Scientist: The target is isoform 6 of RNA-binding protein 26: MVSKMIIENFEALKSWLSKTLEPICDADPSALAKYVLALVKKDKSEKELKALCIDQLDVFLQKETQIFVEKLFDAVNTKSYLPPPEQPSSGSLKVEFFPHQEKDIKKEEVTICVNTLQVI

The starting binder is a nanobody, numbered sequentially rather than by an antibody scheme: QVQLQQSGGGLVQAGGSLRLSCAASGRTSSIKGMGWFRQAPGKEREFVGGIYDIASIATYADSVRGRFTISRDDAKATVYLQMNSLKPEDTAVYYCATDFKGKSIRISENYDIWGQGTQVTVSS

Predicted complex (target, then binder):
Amino acid sequence: MVSKMIIENFEALKSWLSKTLEPICDADPSALAKYVLALVKKDKSEKELKALCIDQLDVFLQKETQIFVEKLFDAVNTKSYLPPPEQPSSGSLKVEFFPHQEKDIKKEEVTICVNTLQVI
Amino acid sequence: QVQLQQSGGGLVQAGGSLRLSCAASGRTSSIKGMGWFRQAPGKEREFVGGIYDIASIATYADSVRGRFTISRDDAKATVYLQMNSLKPEDTAVYYCATDFKGKSIRISENYDIWGQGTQVTVSS
């Protein structure tokens, strides 16, 4: 089990997802963004989550899938999905470069999956 | 292989509602999405709406958004098109389609399997 991704602000990520998905898919951007958020919240390694996203999003994004998935994981890892004025650009984020608190054990990932069937 | 059987349709007054059904049989576990299309006399077939198997995410043509709703019943392998606030312009033969190739759900050429068609007539 490897390090898990850390998402600091789910609403910011959802907004980023909606904007990023809108020009590259026919599906409703808000609904698809909600689904993508549910996928990345699963209790899996980053490598597993990328593979899952590529597999699950292919039907929506086709040739754009891999480019989008790379962009998504880069945005999460660099926190560039956050609004720039709110981003902690100084300070000690480097104190925890490895986002592995060994609590990859049990984030109750299921809660998000259940709620992602909630229609907006 | 998958087969599609449509039902519903008929004659309705403007402002009325109809629900179309599209039941899939055969190897339905391979279905990744279904589309609804319509063709009025003398016109080309046009996209109405579609629904992906994954998360039941739907999308619609602008002309029907807000009036039509697509839903699924996984236990029956059936997709529904609920048509509300019908207008005479909605008069057409409606088709469901599947076995789409993982490209745009809006493009009829991306679907290999089609239902038989259901007439919807909306009177003034």
């Amino acid at each position: 089990m490897v390090s898990k991704m850390i998402i600091e602000n789910f609403e910011a990520l959802k907004s980023w997802l909606s904007k990023t998905l809108e020009p590259i898919c026919d599906a409703d951007p808000s609904a698809l963004a909600k689904y993508v958020l549910a996928l990345v919240k699963k209790d899996k390694s980053e490598k597993e989550l990328k593979a899952l996203c590529i597999d699950q999003l292919d039907v929506f994004l086709q040739k754009e899938t891999q480019i989008f998935v790379e962009k998504l994981f880069d945005a999460v890892n660099t926190k560039s999905y956050l609004p720039p004025p709110e981003q902690p650009s100084s300070g000690s984020l480097k104190v925890e470069f490895f986002p592995h608190q060994e609590k990859d054990i049990k984030k109750e990932e299921v809660t998000i999956c259940v709620n992602t069937l909630q229609v907006i | 292989q998958v087969q599609l059987q449509q039902s519903g349709g008929g004659l309705v007054q403007a402002g009325g509602s109809l629900r179309l059904s599209c039941a899939a049989s055969g190897r339905t576990s391979s279905i990744k999405g279904m589309g609804w299309f319509r063709q009025a006399p003398g016109k080309e077939r046009e996209f109405v709406g579609g629904i992906y198997d994954i998360a039941s995410i739907a999308t619609y043509a602008d002309s029907v958004r807000g009036r039509f709703t697509i839903s699924r019943d996984d236990a029956k392998a059936t997709v529904y098109l609920q048509m509300n606030s019908l207008k005479p312009e909605d008069t057409a033969v409606y088709y469901c389609a599947t076995d789409f190739k993982g490209k745009s759900i809006r493009i009829s050429e991306n679907y290999d399997i089609w239902g038989q068609g259901t007439q919807v007539t909306v009177s003034s």

How does it sit?

Colleague: All structures and outcomes here are a model's predictions, plausible but unverified by measurement. In CDR2, Tyr52, Ile54, Ala55 and Ile57 cover a largely hydrophobic, mostly helical target patch around Tyr35, Val59 and Phe60. Binder Thr59, Ser104 and Arg106 converge on Asp26 in a target loop, while the CDR3 backbone hydrogen-bonds to target Gln62.

Scientist: Binder Thr59 touches target Asp26 and Ala27, hydrogen-bonding to the Asp26 backbone, and binder Lys103 bonds through its backbone to target Gln62. Might the p.Thr59Tyr + p.Lys103Tyr variant be expected to bind more poorly?

Colleague: Yes, poorer binding is expected. The variant has no reliable placement, so neither substitution can be singled out.

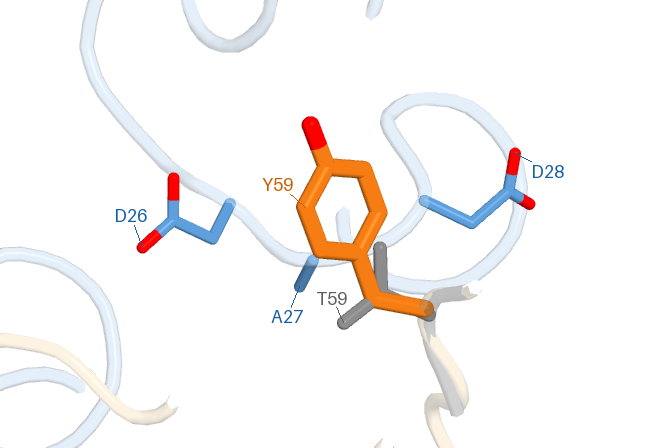
Close-up of p.Thr59Tyr laid onto the parent's pose, with the old side chain gray, the new one orange, and target Asp26, Ala27 and Asp28 blue. The close-ups each come from a single predicted structure, whose polar contacts are dashed; some don't hold up in repeat predictions, and the text doesn't count them.

Scientist: In CDR3, Phe100 rests against target Val59, and Arg106 forms a salt bridge with target Asp26. What would you expect from p.Phe100Tyr + p.Arg106Tyr?

Colleague: Expect much weaker binding, with no dependable pose. Tyrosine cannot replace the positive charge facing Asp26, a plausible cause, though the added hydroxyl at position 100 may also contribute.

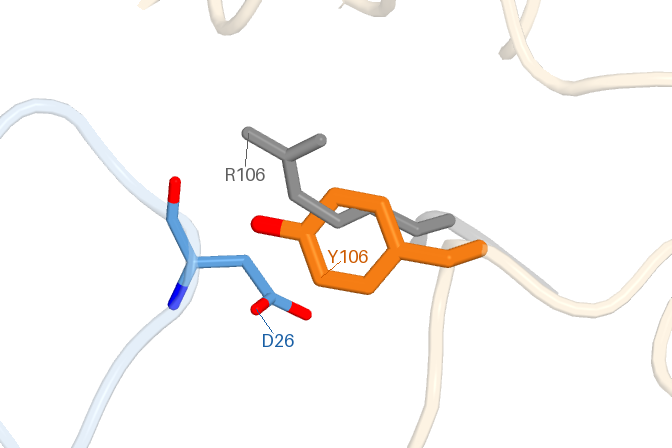
p.Arg106Tyr on the parent's pose, beside target Asp26.

Scientist: Binder Tyr52 lies against target Ala27, Val59 and Phe60. Does p.Tyr52Phe leave binding unchanged?

Colleague: No, predicted binding goes down, and the pose becomes uncertain. Only the hydroxyl is removed, so it seems to matter, although the contacts don't show why.

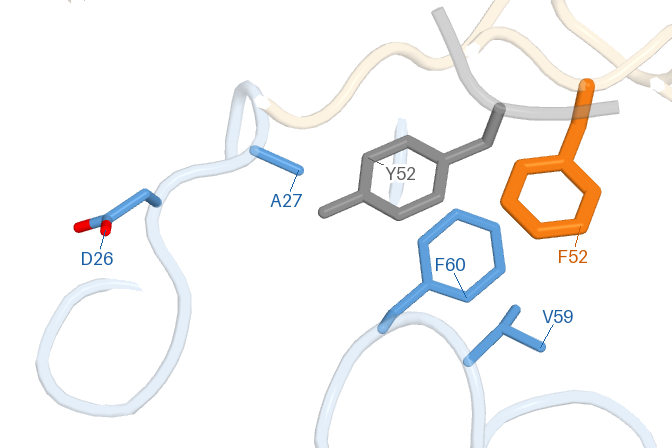
p.Tyr52Phe among target Asp26, Ala27, Val59 and Phe60.

Scientist: Binder Ala55 touches target Tyr35, and binder Ile57 meets target Ala31, Leu32, Tyr35 and Phe60. Say what p.Ala55Asp + p.Ile57Glu does to the interaction.

Colleague: It greatly loosens the modelled interaction, leaving no clear arrangement. Burying carboxylates against a hydrophobic surface is probably costly, since they shed water without finding charged partners.

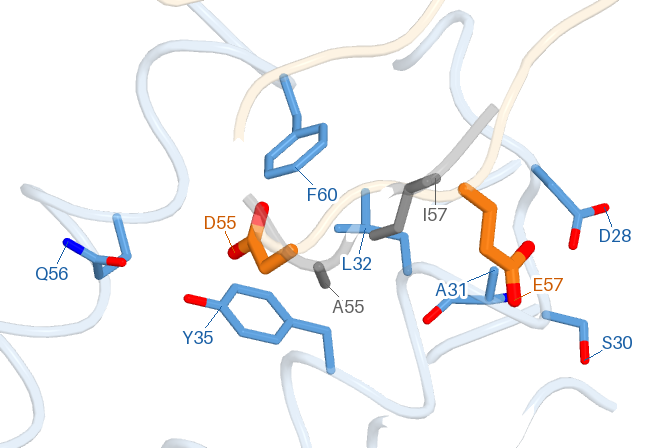
p.Ala55Asp + p.Ile57Glu on the parent's pose, near target Ala31, Leu32, Tyr35 and Phe60.

Scientist: Ala58 in CDR2 only grazes target Asp28, and binder Lys103 has its backbone bond to target Gln62. Is binding impaired by p.Ala58Thr + p.Lys103Tyr?

Colleague: Not at all; it's predicted to be enhanced, and this variant becomes the parent, the design we build on. Thr58 gains a backbone-to-backbone hydrogen bond with Asp28, and Tyr103 keeps the Gln62 bond. The extra bond may help, but either substitution could be responsible.

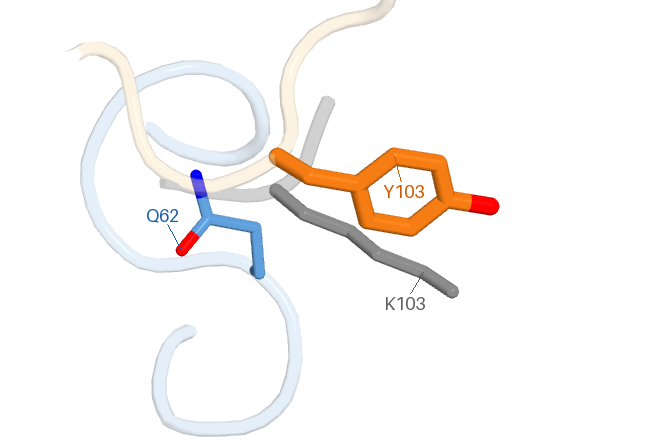
p.Lys103Tyr beside target Gln62.

Scientist: In this parent, Thr59 still touches target Ala27 and bonds to the Asp26 backbone. Might p.Thr59Tyr alone bind more poorly?

Colleague: Yes, poorer binding is expected. Tyr59 touches both residues but loses the hydrogen bond, the pose shifts, and binder Tyr103 loses its bond to target Gln62. The bulky ring may nudge the binder out of register.

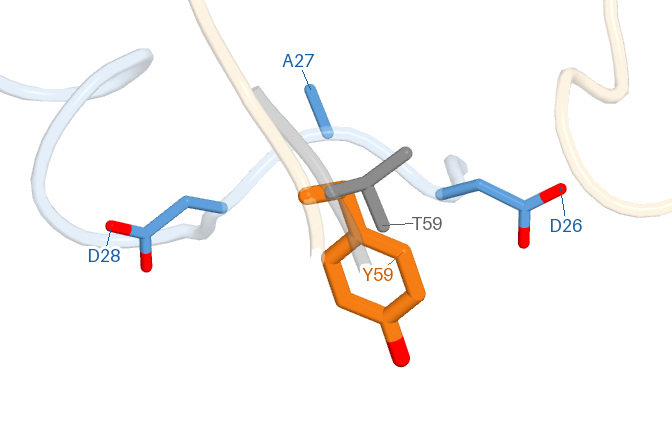
p.Thr59Tyr with target Asp26, Ala27 and Asp28.

Scientist: Binder Ala55 sits against target Tyr35. What would you expect from p.Ala55Thr?

Colleague: Expect far weaker binding, with no settled placement. A branched, polar side chain may not fit where a methyl group meets that ring.

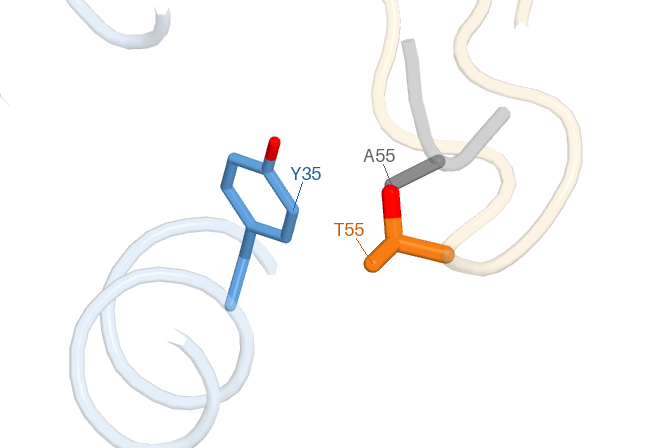
p.Ala55Thr beside target Tyr35.

Scientist: Back to binder Thr59, against target Asp26 and Ala27. Does p.Thr59Arg leave binding unchanged?

Colleague: No, computed binding goes up, making this the parent. Arg59 keeps the bond to the Asp26 backbone, though not threonine's packing. Binder Tyr103 gains contact with target Cys25 and Gln62, plus a backbone-to-backbone bond with target Val59. Meanwhile, binder Ile57 leaves target Ala27 and Tyr35, and binder Thr58 loses its bond to target Asp28. Closer seating of CDR3 probably outweighs those losses.

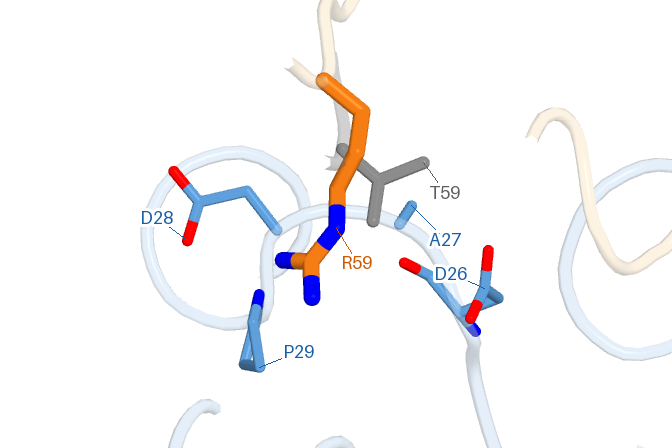
p.Thr59Arg with target Asp26, Ala27, Asp28 and Pro29.

Scientist: Binder Arg59 now holds that backbone bond, and binder Tyr52 meets target Ala27, Val59 and Phe60. Say what p.Tyr52Phe + p.Arg59Tyr does.

Colleague: It sharply loosens the predicted interaction, and no trustworthy pose emerges. Phe52 and Tyr59 are each unfavorable in earlier parents, so both may contribute.

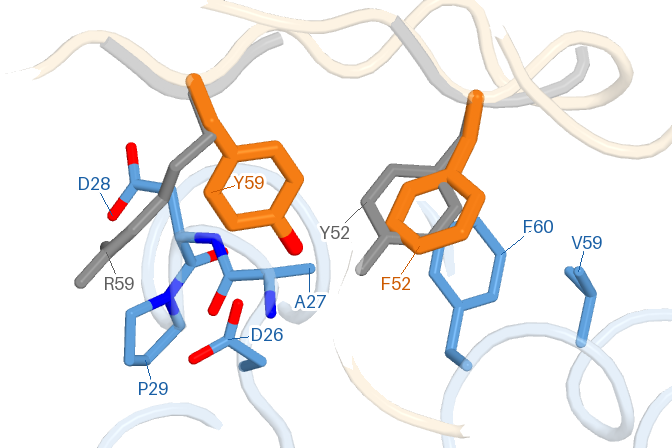
p.Tyr52Phe + p.Arg59Tyr on the parent's pose, near target Asp26, Ala27, Val59 and Phe60.

Scientist: Is binding impaired by p.Tyr52Glu, at that same nonpolar contact?

Colleague: Yes, severely in the prediction, with the placement unresolved. Glutamate removes the aromatic surface and brings charge toward target Val59 and Phe60, likely a poor match.

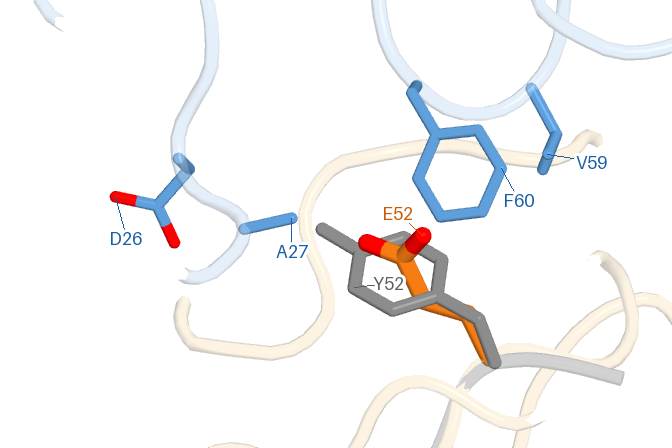
p.Tyr52Glu on the parent's pose, near target Ala27, Val59 and Phe60.

Scientist: Binder Arg59 bonds to the backbone of target Asp26. Might p.Arg59Lys bind more poorly?

Colleague: Yes, far poorer binding is expected, without a reliable pose. Positive charge alone seems insufficient; arginine's reach and hydrogen-bonding geometry may be what suits this loop.

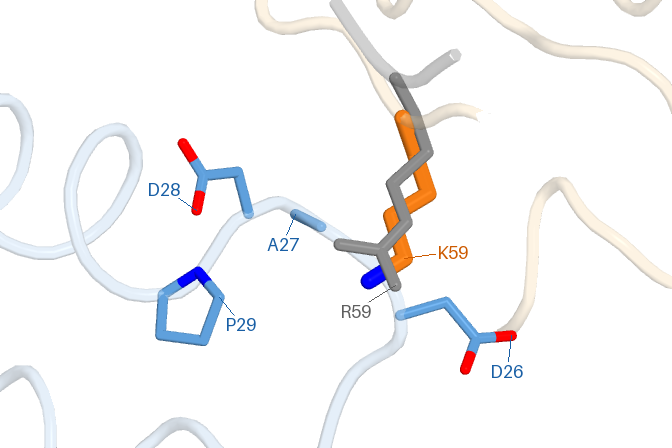
p.Arg59Lys with target Asp26, Ala27, Asp28 and Pro29.

Scientist: Binder Gly102 brushes target Val59 and Gln62. Binder Tyr103 contacts target Ile24, Cys25 and Gln62 and bonds to the Val59 backbone. What would you expect from p.Gly102Ile + p.Tyr103Asp?

Colleague: Expect much weaker binding, with no convincing fit. Isoleucine may restrict the loop's shape, while aspartate removes the ring and adds negative charge near target Asp26. Their effects can't be separated.

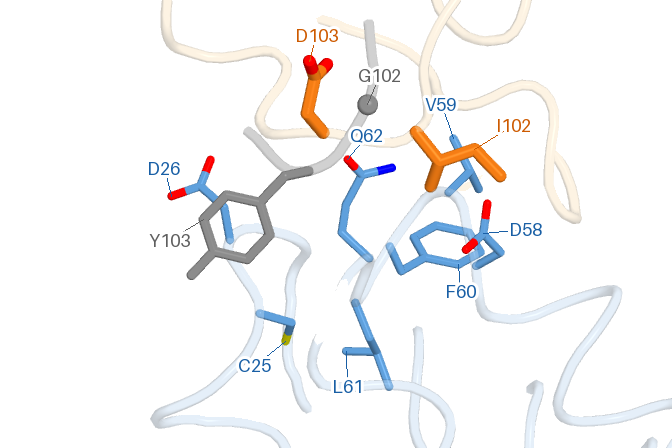
p.Gly102Ile + p.Tyr103Asp on the parent's pose, near target Cys25, Asp26, Val59 and Gln62.

Scientist: Binder Ile54 nestles against target Tyr35, Gln56 and Phe60. Does p.Ile54Thr leave binding unchanged?

Colleague: No, predicted binding goes down. Thr54 keeps Tyr35 and Phe60 but loses Gln56, and binder Tyr103 loses target Cys25. The smaller, more polar residue probably fills this patch less well.

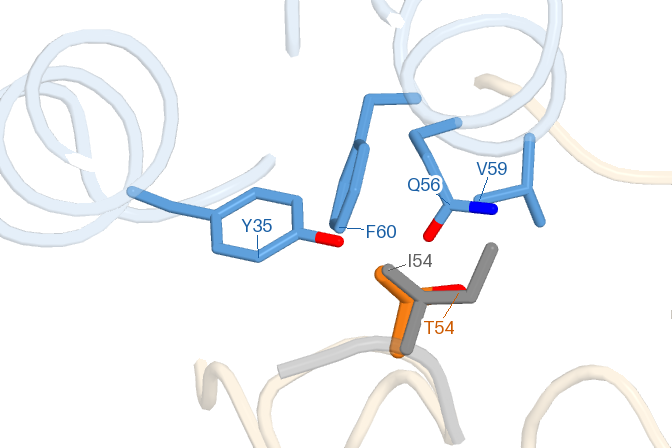
p.Ile54Thr among target Tyr35, Gln56, Val59 and Phe60.

Scientist: In CDR2, Ser56 has no lasting target contact, while Tyr52 meets target Ala27, Val59 and Phe60. Say what p.Tyr52Phe + p.Ser56Gly does.

Colleague: It greatly loosens the computed interaction and leaves the pose in doubt. The missing hydroxyl is one suspect, and extra loop flexibility from glycine is another.

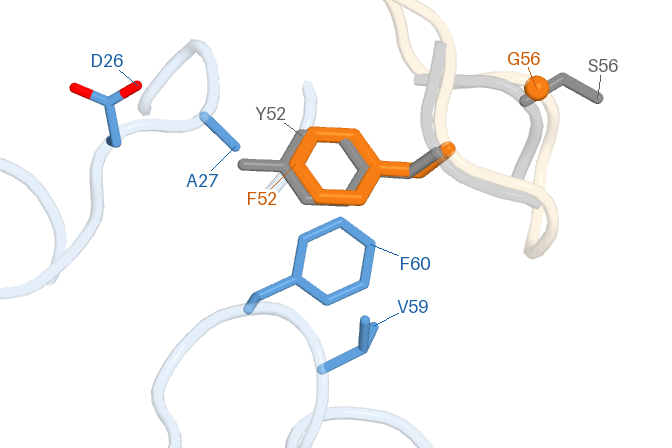
p.Tyr52Phe + p.Ser56Gly on the parent's pose, near target Ala27, Val59 and Phe60.

Scientist: Binder Phe100 leans on target Val59, and binder Tyr103 on target Ile24, Cys25 and Gln62. Is binding impaired by p.Phe100Ile + p.Tyr103Phe?

Colleague: Yes, it's predicted to be heavily impaired, with no dependable placement. Losing the ring at 100, the hydroxyl at 103, or both may unsettle CDR3.

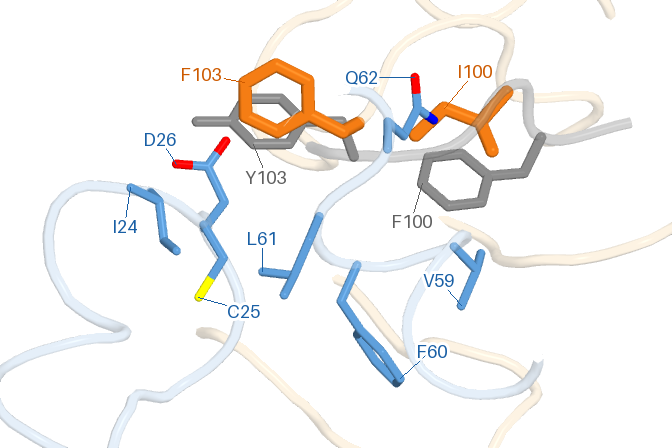
p.Phe100Ile + p.Tyr103Phe near target Ile24, Cys25, Val59 and Gln62.

Scientist: This parent's Tyr52 still touches target Ala27, Val59 and Phe60. Might p.Tyr52Phe alone bind more poorly here?

Colleague: Yes, far poorer binding is expected, again with an uncertain pose. This substitution could therefore account for both paired variants containing it, though the hydroxyl's role remains unexplained.

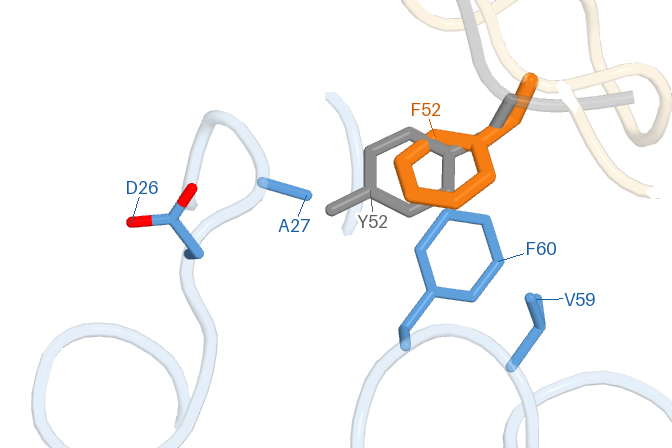
p.Tyr52Phe on the parent's pose, near target Asp26, Ala27, Val59 and Phe60.

Scientist: Binder Ala55 still meets target Tyr35. What would you expect from p.Ala55Thr in this parent?

Colleague: Expect much weaker binding, with no clear pose. The same result in two parents suggests that space here is tight.

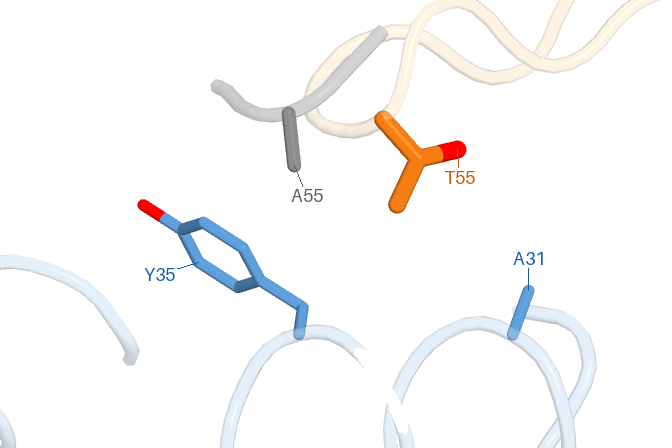
p.Ala55Thr beside target Ala31 and Tyr35.

Scientist: Met34 in CDR1 makes no consistent contact with the target. Does p.Met34Thr leave binding unchanged?

Colleague: No, predicted binding goes up, and the substitution is kept. Thr34 has no consistent target contact either, so direct contacts don't explain the gain. It may alter how the binding loops are supported.

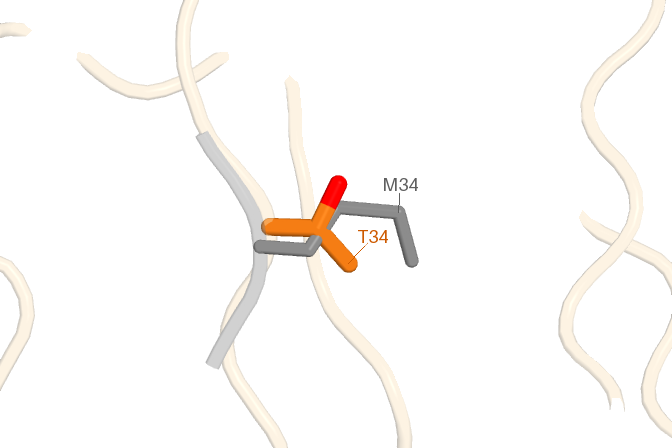
p.Met34Thr, with no target residue close enough to draw.

Scientist: Which design is best overall?

Colleague: That last variant, carrying p.Met34Thr + p.Ala58Thr + p.Thr59Arg + p.Lys103Tyr, has a confidently modelled interface and is predicted to bind far better than the start: QVQLQQSGGGLVQAGGSLRLSCAASGRTSSIKGTGWFRQAPGKEREFVGGIYDIASITRYADSVRGRFTISRDDAKATVYLQMNSLKPEDTAVYYCATDFKGYSIRISENYDIWGQGTQVTVSS

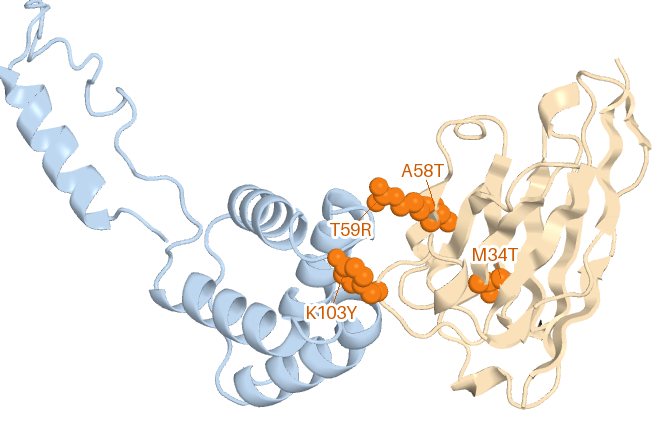
The final complex, with the target pale blue, the binder pale orange, and side chains differing from the start as orange spheres.

Scientist: So what does this target want from a binder?

Colleague: The predictions favor an uncharged, largely hydrophobic CDR2 face over target Ala31, Leu32, Tyr35 and Phe60: tyrosine with its hydroxyl at binder position 52, isoleucines at 54 and 57, and small alanine at 55. Around target Asp26, they favor hydrogen bonds from binder Arg59 and Ser104 and a salt bridge from Arg106.

In the final model, binder Lys32 and Phe100 rest against target Val59, and the backbone of binder Lys101 bonds to target Gln62. Binder Tyr103 lies along target Ile24, Cys25, Asp26 and Gln62 while pairing with the Val59 backbone. Away from the contacts, threonine is preferred to methionine at binder position 34.

On the binder, the predictions argue against phenylalanine or glutamate at 52, threonine at 54 or 55, and tyrosine or lysine at 59. Acidic residues at 55, 57 and 103, and replacing Phe100, Gly102 or Arg106, also look risky, though that evidence comes only from paired substitutions.